Student: The target is an excinuclease ATPase subunit, with this sequence: MNTARWLTSALLIIGSMAMMSSQAVARDTPYFMPIQEVLDSTDGKAGLDTSIRLVFSPTSTAQPVEEHGPVVTNRKTNALNKTDEEACRWVMLSALIALQDRAKEEGGNAVINIRSFYDQKEFESDTEYECHAGALMAGVSLRGDVVTLP

The starting design is a 91-residue minibinder: SAEQLARKRKMMRAFRRYFEREGLDFDAFVRELNGDDDGGDGEEARERRALAAILAAFLDQNLGEILSTSEDELARRFAAFRREQEARAAQ

Folding the sequences together gives this model.
Amino acid sequence: MNTARWLTSALLIIGSMAMMSSQAVARDTPYFMPIQEVLDSTDGKAGLDTSIRLVFSPTSTAQPVEEHGPVVTNRKTNALNKTDEEACRWVMLSALIALQDRAKEEGGNAVINIRSFYDQKEFESDTEYECHAGALMAGVSLRGDVVTLP
Amino acid sequence: SAEQLARKRKMMRAFRRYFEREGLDFDAFVRELNGDDDGGDGEEARERRALAAILAAFLDQNLGEILSTSEDELARRFAAFRREQEARAAQ
């Protein structure tokens, strides 16, 4: 990785001013898009593990036989060479895979009560997900509970 | 849209040209922007996010001219824009 060269100025944007938080303002556009579109996509069918159930709040499930604990994932993807909507679909898929990977690591078979947790603010929907897109990046934040369902 | 995608693709080529002139690896920079962003606080992560913000602002401010401006000229304009941002930050 050739990271040293582009780091030439840690002072460029962040460093010298407490008020630098607004130095170069970039777009942050919220999108609320269909969850099912990601699940039904070619990439979703190929990338998601059907043995790990994903259940979005407020959809209920049977009582878990074991609770493995909460999970939060924050994912970003570049939006270069993608429309905002394309970038959002990609990053949502990445977030769902991350939830499934965490469930497998903990020995669960599901992640339930899934909801948006962007900027630590909850948004519940079992039909839409929350994505934020700018010129270069799109991001999704999800939280849920890793469990074992009967 | 097709036009939004064409603008992004052209600007991506201009940014790559800028990075090449600076001796920097654009593909590595883009790869490091992806992934889990749990609010990493390392110096490198903060600097990467800062440069990404400058890139984003430049793209947004130049939307109307991207398709009619050469990649080389866009790269030169970005270099000037970055310098201006750096100068303002130093004040």

How does it sit on the target?

Tutor: The structures and binding effects here are all model predictions, so experiments might show something different. The binder's first helix lies along a target loop, with Leu5, Lys8, Arg9 and Met12 meeting target residues Ala79 to Lys82. A binder loop, Asn34 to Asp37, hydrogen-bonds to the target strand from Asn74 to Asn78. The binder's third helix covers target Ala135 and Leu136, and its Asp60 reaches target Arg27.

Student: With that as the template, is mutating arginine 82 to phenylalanine worth it?

Tutor: Probably not; binding is predicted to fall. Arg82, in the binder's fourth helix, has no steady target contact, and the variant cannot be placed with confidence. The contacts don't explain the loss.

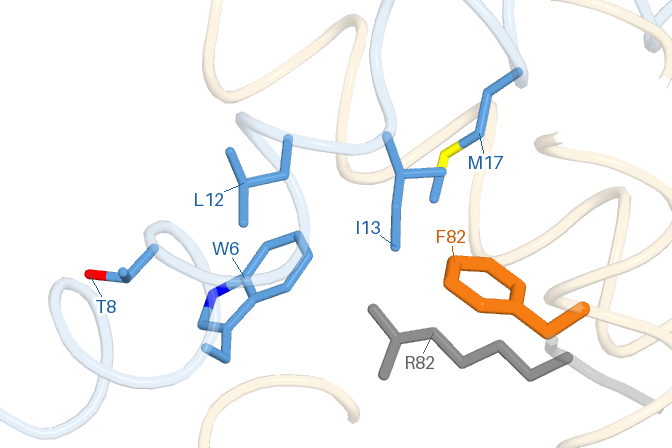
Arginine 82 to phenylalanine, with the old side chain gray, the new one orange, and target Trp6, Thr8, Leu12, Ile13 and Met17 blue. Dashes in these pictures mark polar contacts in a single prediction; the description keeps to bonds found in a majority of the models.

Student: Does glutamate 44 to glutamine loosen the binder's hold?

Tutor: No, the predicted hold is about the same. Neither residue engages the target steadily from this spot in the third helix. The pose shifts and binder Asn34 gains a hydrogen bond to target Thr77, but the template stays.

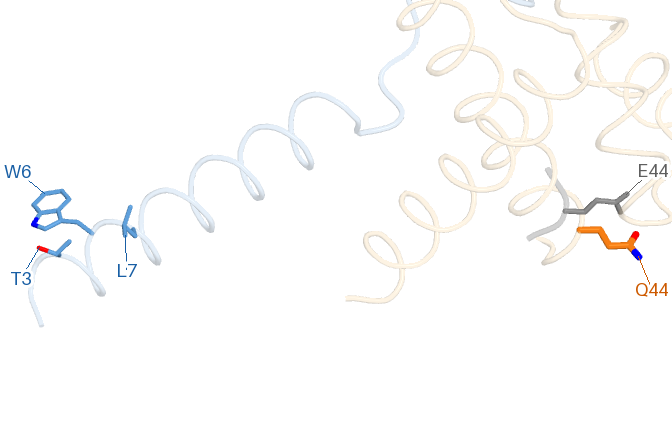
Glutamate 44 to glutamine, with target Thr3, Trp6 and Leu7.

Student: Does glutamate 44 to aspartate outperform the template?

Tutor: No, predicted performance is on par. The shorter acid also finds no lasting partner. In a shifted pose, binder Lys8 meets target Leu80 as binder Val30 leaves it, and binder Leu33 picks up target Leu136.

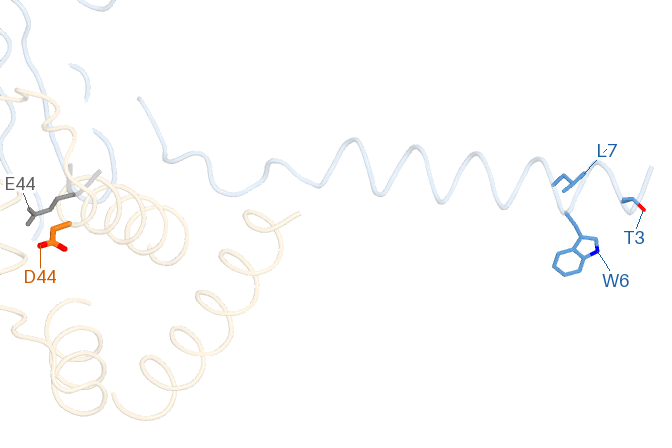
Glutamate 44 to aspartate, with target Thr3, Trp6 and Leu7.

Student: Is leucine 24 to alanine expected to enhance or reduce affinity?

Tutor: It is expected to do neither. Leu24, in a binder loop, has no stable contact, while alanine rests against target Trp6. The larger side chain seems dispensable.

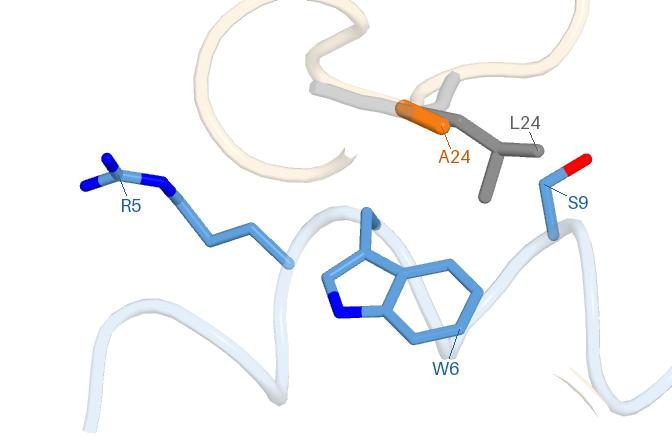
Leucine 24 to alanine, with the old binder laid onto the new pose, and target Arg5, Trp6 and Ser9.

Student: Does leucine 59 to threonine weaken binding?

Tutor: No, it is predicted to strengthen it greatly, and this variant becomes the template. Both residues sit against target Ala135 from the third helix, and binder Met12 now also touches target Asn81. A smaller, more polar side chain may fit better beside the target loop, though the contacts hardly account for so large a gain.

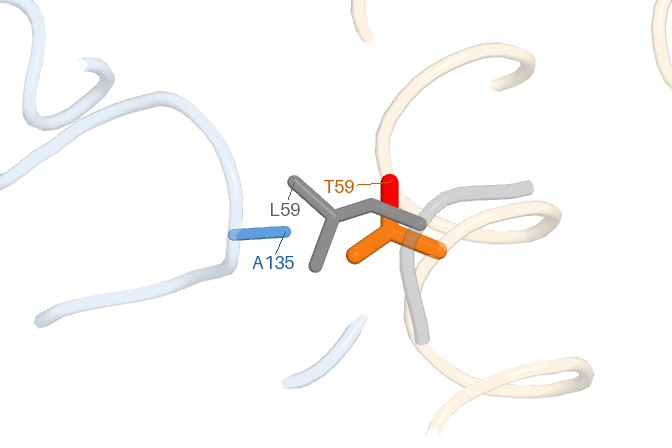
Leucine 59 to threonine, with target Ala135.

Student: Explain what glycine 23 to proline does to binding.

Tutor: It severely impairs predicted binding. In the template, the backbone of this binder loop residue hydrogen-bonds to target Arg5; with proline, no reliable pose emerges. Proline lacks an amide hydrogen and cannot adopt many of glycine's backbone angles, and either difference could matter.

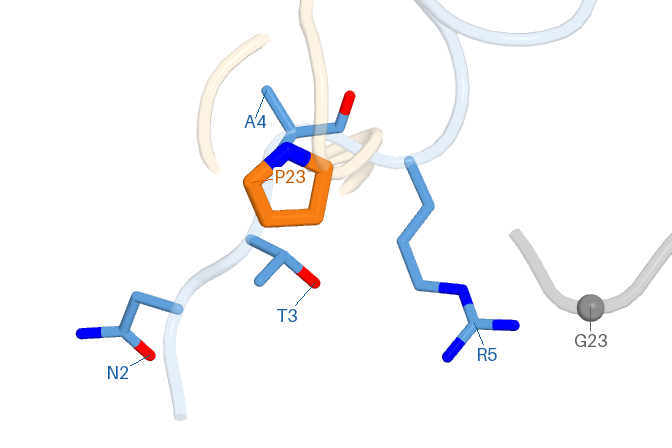
Glycine 23 to proline, with the variant laid onto the earlier pose, and target Asn2, Thr3, Ala4 and Arg5.

Student: What about aspartate 36 to proline? Is it worth making?

Tutor: Probably, yes. A gain in binding is predicted, so the template takes on Pro36. The aspartate only grazes target Asn74, Arg75 and Lys76, whereas proline settles against Arg75. Binder Leu33 gains contact with target Asn78, and binder Leu51 loses target Trp6. Proline may stiffen this binder loop in a shape that suits the target strand.

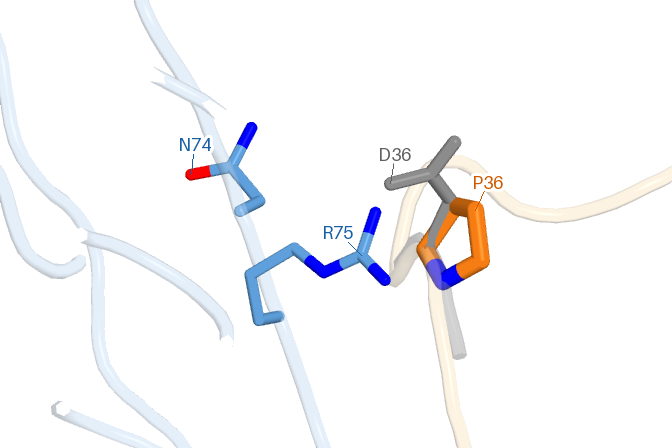
Aspartate 36 to proline, with target Asn74 and Arg75.

Student: Does phenylalanine 29 to valine reduce the binder's hold?

Tutor: Yes, the modelled hold is much reduced. Phe29, in the second helix, brushes target Leu136, and valine loses that touch. The pose shifts, and new contacts, including a salt bridge from binder Asp37 to target Lys76, don't compensate. Perhaps the ring supports the binder's own packing.

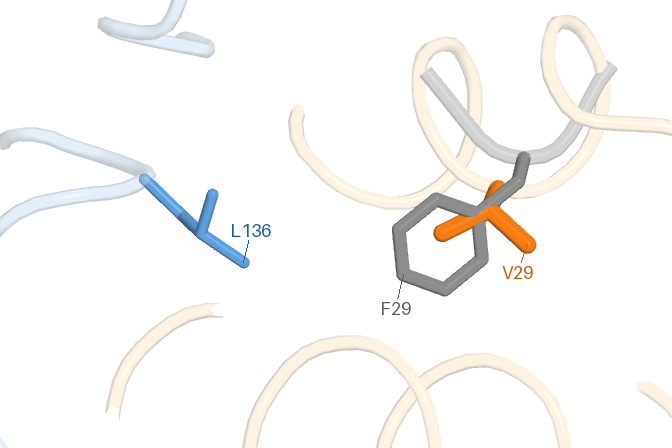
Phenylalanine 29 to valine, with target Leu136.

Student: Is it fair to say that aspartate 60 to serine outperforms the template?

Tutor: No, it is predicted to underperform. Binder Asp60 lies against target Arg27 and hydrogen-bonds to its backbone. Serine keeps neither contact, possibly because it is short and uncharged.

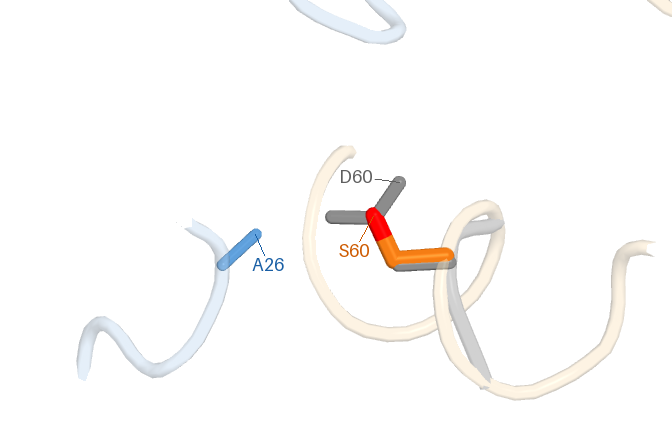
Aspartate 60 to serine, with the old binder laid onto the new pose, and target Ala26.

Student: Should I expect leucine 5 to glutamine to raise or lower affinity?

Tutor: Expect it to lower affinity sharply. Leu5, in the first helix, leans on target Lys82, and the variant has no dependable placement. Leucine may offer the lysine's hydrocarbon stem a nonpolar surface that glutamine cannot match.

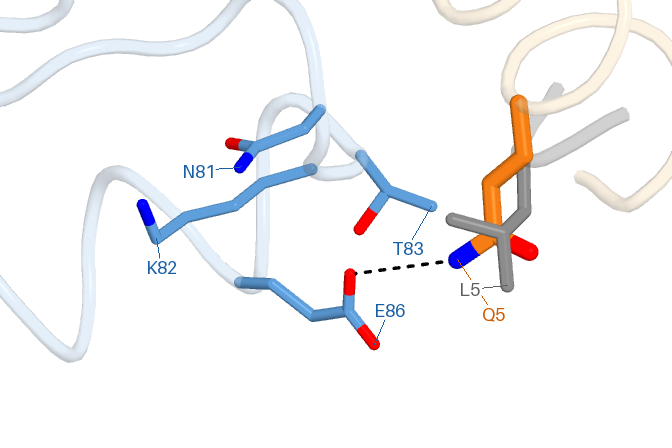
Leucine 5 to glutamine, with target Asn81, Lys82, Thr83 and Glu86.

Student: Is binding weakened by glutamate 32 to serine?

Tutor: No, it is computed to be stronger, and Ser32 joins the template. Both residues, in the second helix, only skim target Lys76, so the contacts leave this round's gain unexplained.

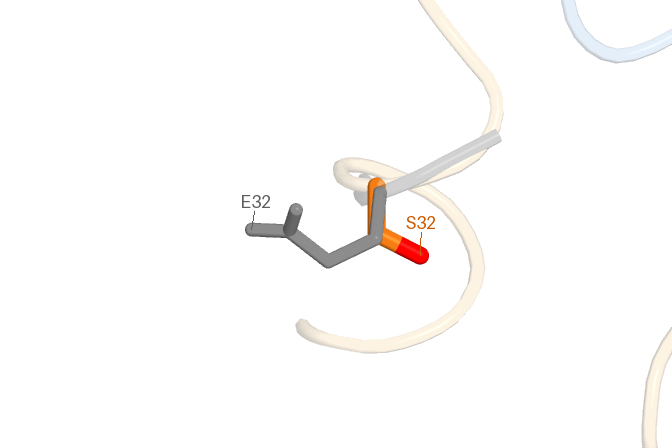
Glutamate 32 to serine, with no target residue close enough to be drawn.

Student: What does asparagine 34 to aspartate do to binding?

Tutor: It leaves predicted binding about unchanged, so Asn34 stays. Aspartate loses some packing against target Thr77 but keeps the hydrogen bonds to Thr77 and Asn78, including the latter's backbone. Those bonds appear to matter more than charge in this part of the binder loop.

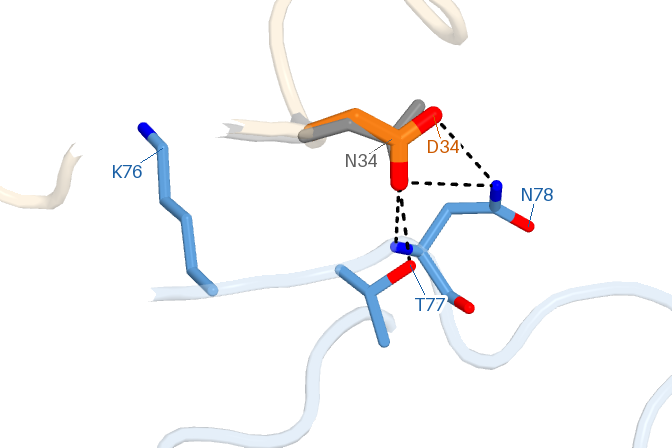
Asparagine 34 to aspartate, with target Lys76, Thr77 and Asn78.

Student: Would lysine 8 to tryptophan be worthwhile?

Tutor: Probably not; binding is predicted to fall steeply. Although close to the like charge of target Arg27, binder Lys8 forms a salt bridge with target Asp84 and hydrogen-bonds to the backbone of target Ala79 and Lys82. The variant yields no trustworthy pose, plausibly because a bulky neutral ring cannot replace that network.

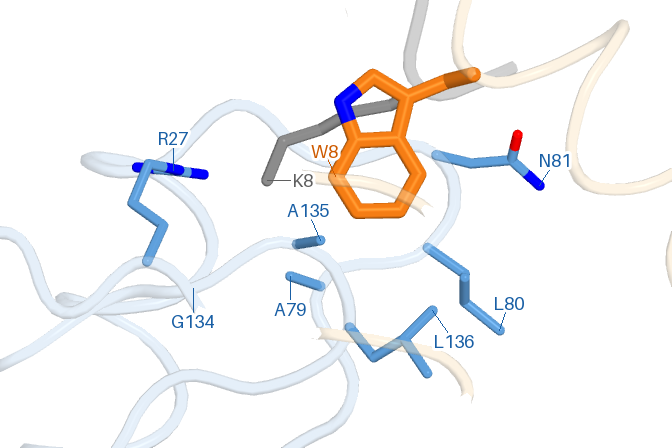
Lysine 8 to tryptophan, with target residues including Arg27, Ala79, Leu80 and Asn81.

Student: Does aspartate 60 to asparagine lessen the hold on the target?

Tutor: Yes, the predicted hold is far weaker. Despite its similar size, asparagine loses the contacts with target Arg27. The pose shifts, and binder Thr59 leaves target Ala135. Together with the serine round, this suggests that the negative charge matters, perhaps by offsetting the positive charges nearby.

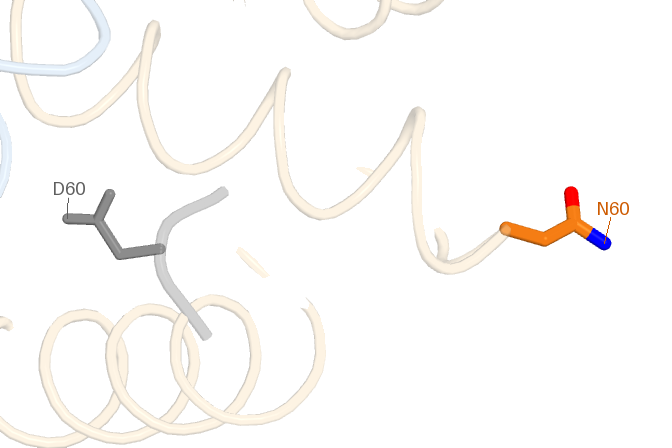
Aspartate 60 to asparagine, with the old binder laid onto the new pose and no target residue near enough to be drawn.

Student: Does methionine 12 to tyrosine bind better than the template?

Tutor: No, it is predicted to be on par, and Met12 stays. Either side chain in the first helix covers target Leu80 and Asn81, so there seems to be room for a ring. With tyrosine, though, hydrogen bonds are lost from binder Arg9 to target Asn81 and from binder Asn34 to target Asn78.

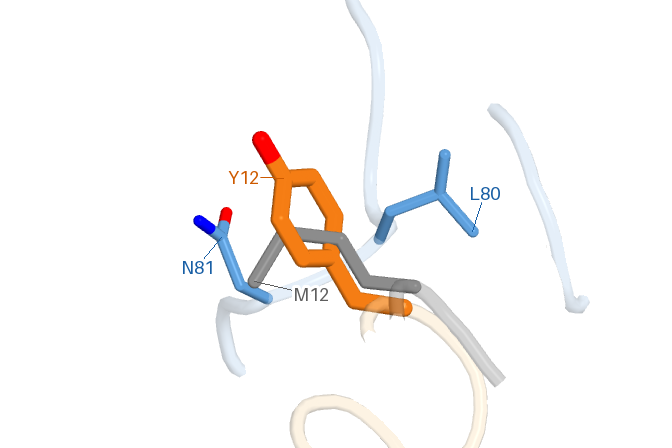
Methionine 12 to tyrosine, with target Leu80 and Asn81.

Student: Which design ranks best overall?

Tutor: The one combining leucine 59 to threonine, aspartate 36 to proline and glutamate 32 to serine. It is predicted to bind far better than the start, with a confidently modelled interface.

Its sequence is: SAEQLARKRKMMRAFRRYFEREGLDFDAFVRSLNGPDDGGDGEEARERRALAAILAAFTDQNLGEILSTSEDELARRFAAFRREQEARAAQ

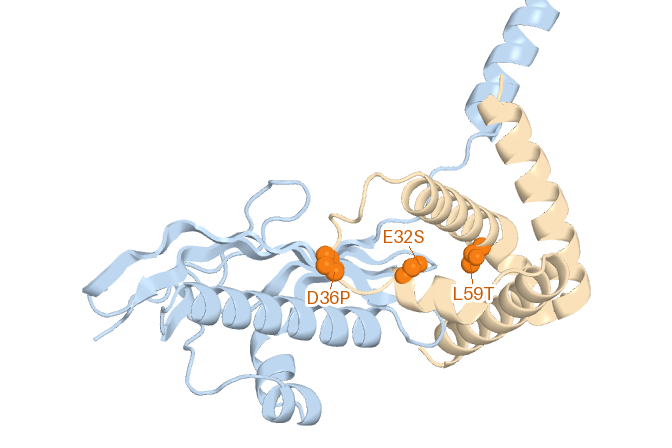
The final complex, with the target pale blue, the binder pale orange and the side chains that differ from the start as orange spheres.

Student: So what does this target want from a binder?

Tutor: Along the target's Ala79 to Asp84 stretch, the predictions favor a nonpolar leucine at binder position 5, a positively charged lysine at 8, and a sizeable side chain such as methionine or tyrosine at 12. Beside the target strand, they favor a binder loop with backbone hydrogen bonds from Gly35 and Asp37, asparagine or aspartate at 34, and proline at 36. Just before that loop, serine does better than glutamate at 32. In the binder's third helix, they prefer threonine to leucine at 59, against target Ala135, and aspartate at 60, against target Arg27.

Binder positions 24 and 44 tolerate the mutations tried. The predictions argue against glutamine at 5, tryptophan at 8 and neutral replacements at 60. They also favor keeping binder Gly23, Phe29 and Arg82, since even a residue whose side chain has little or no contact with the target can be costly to replace.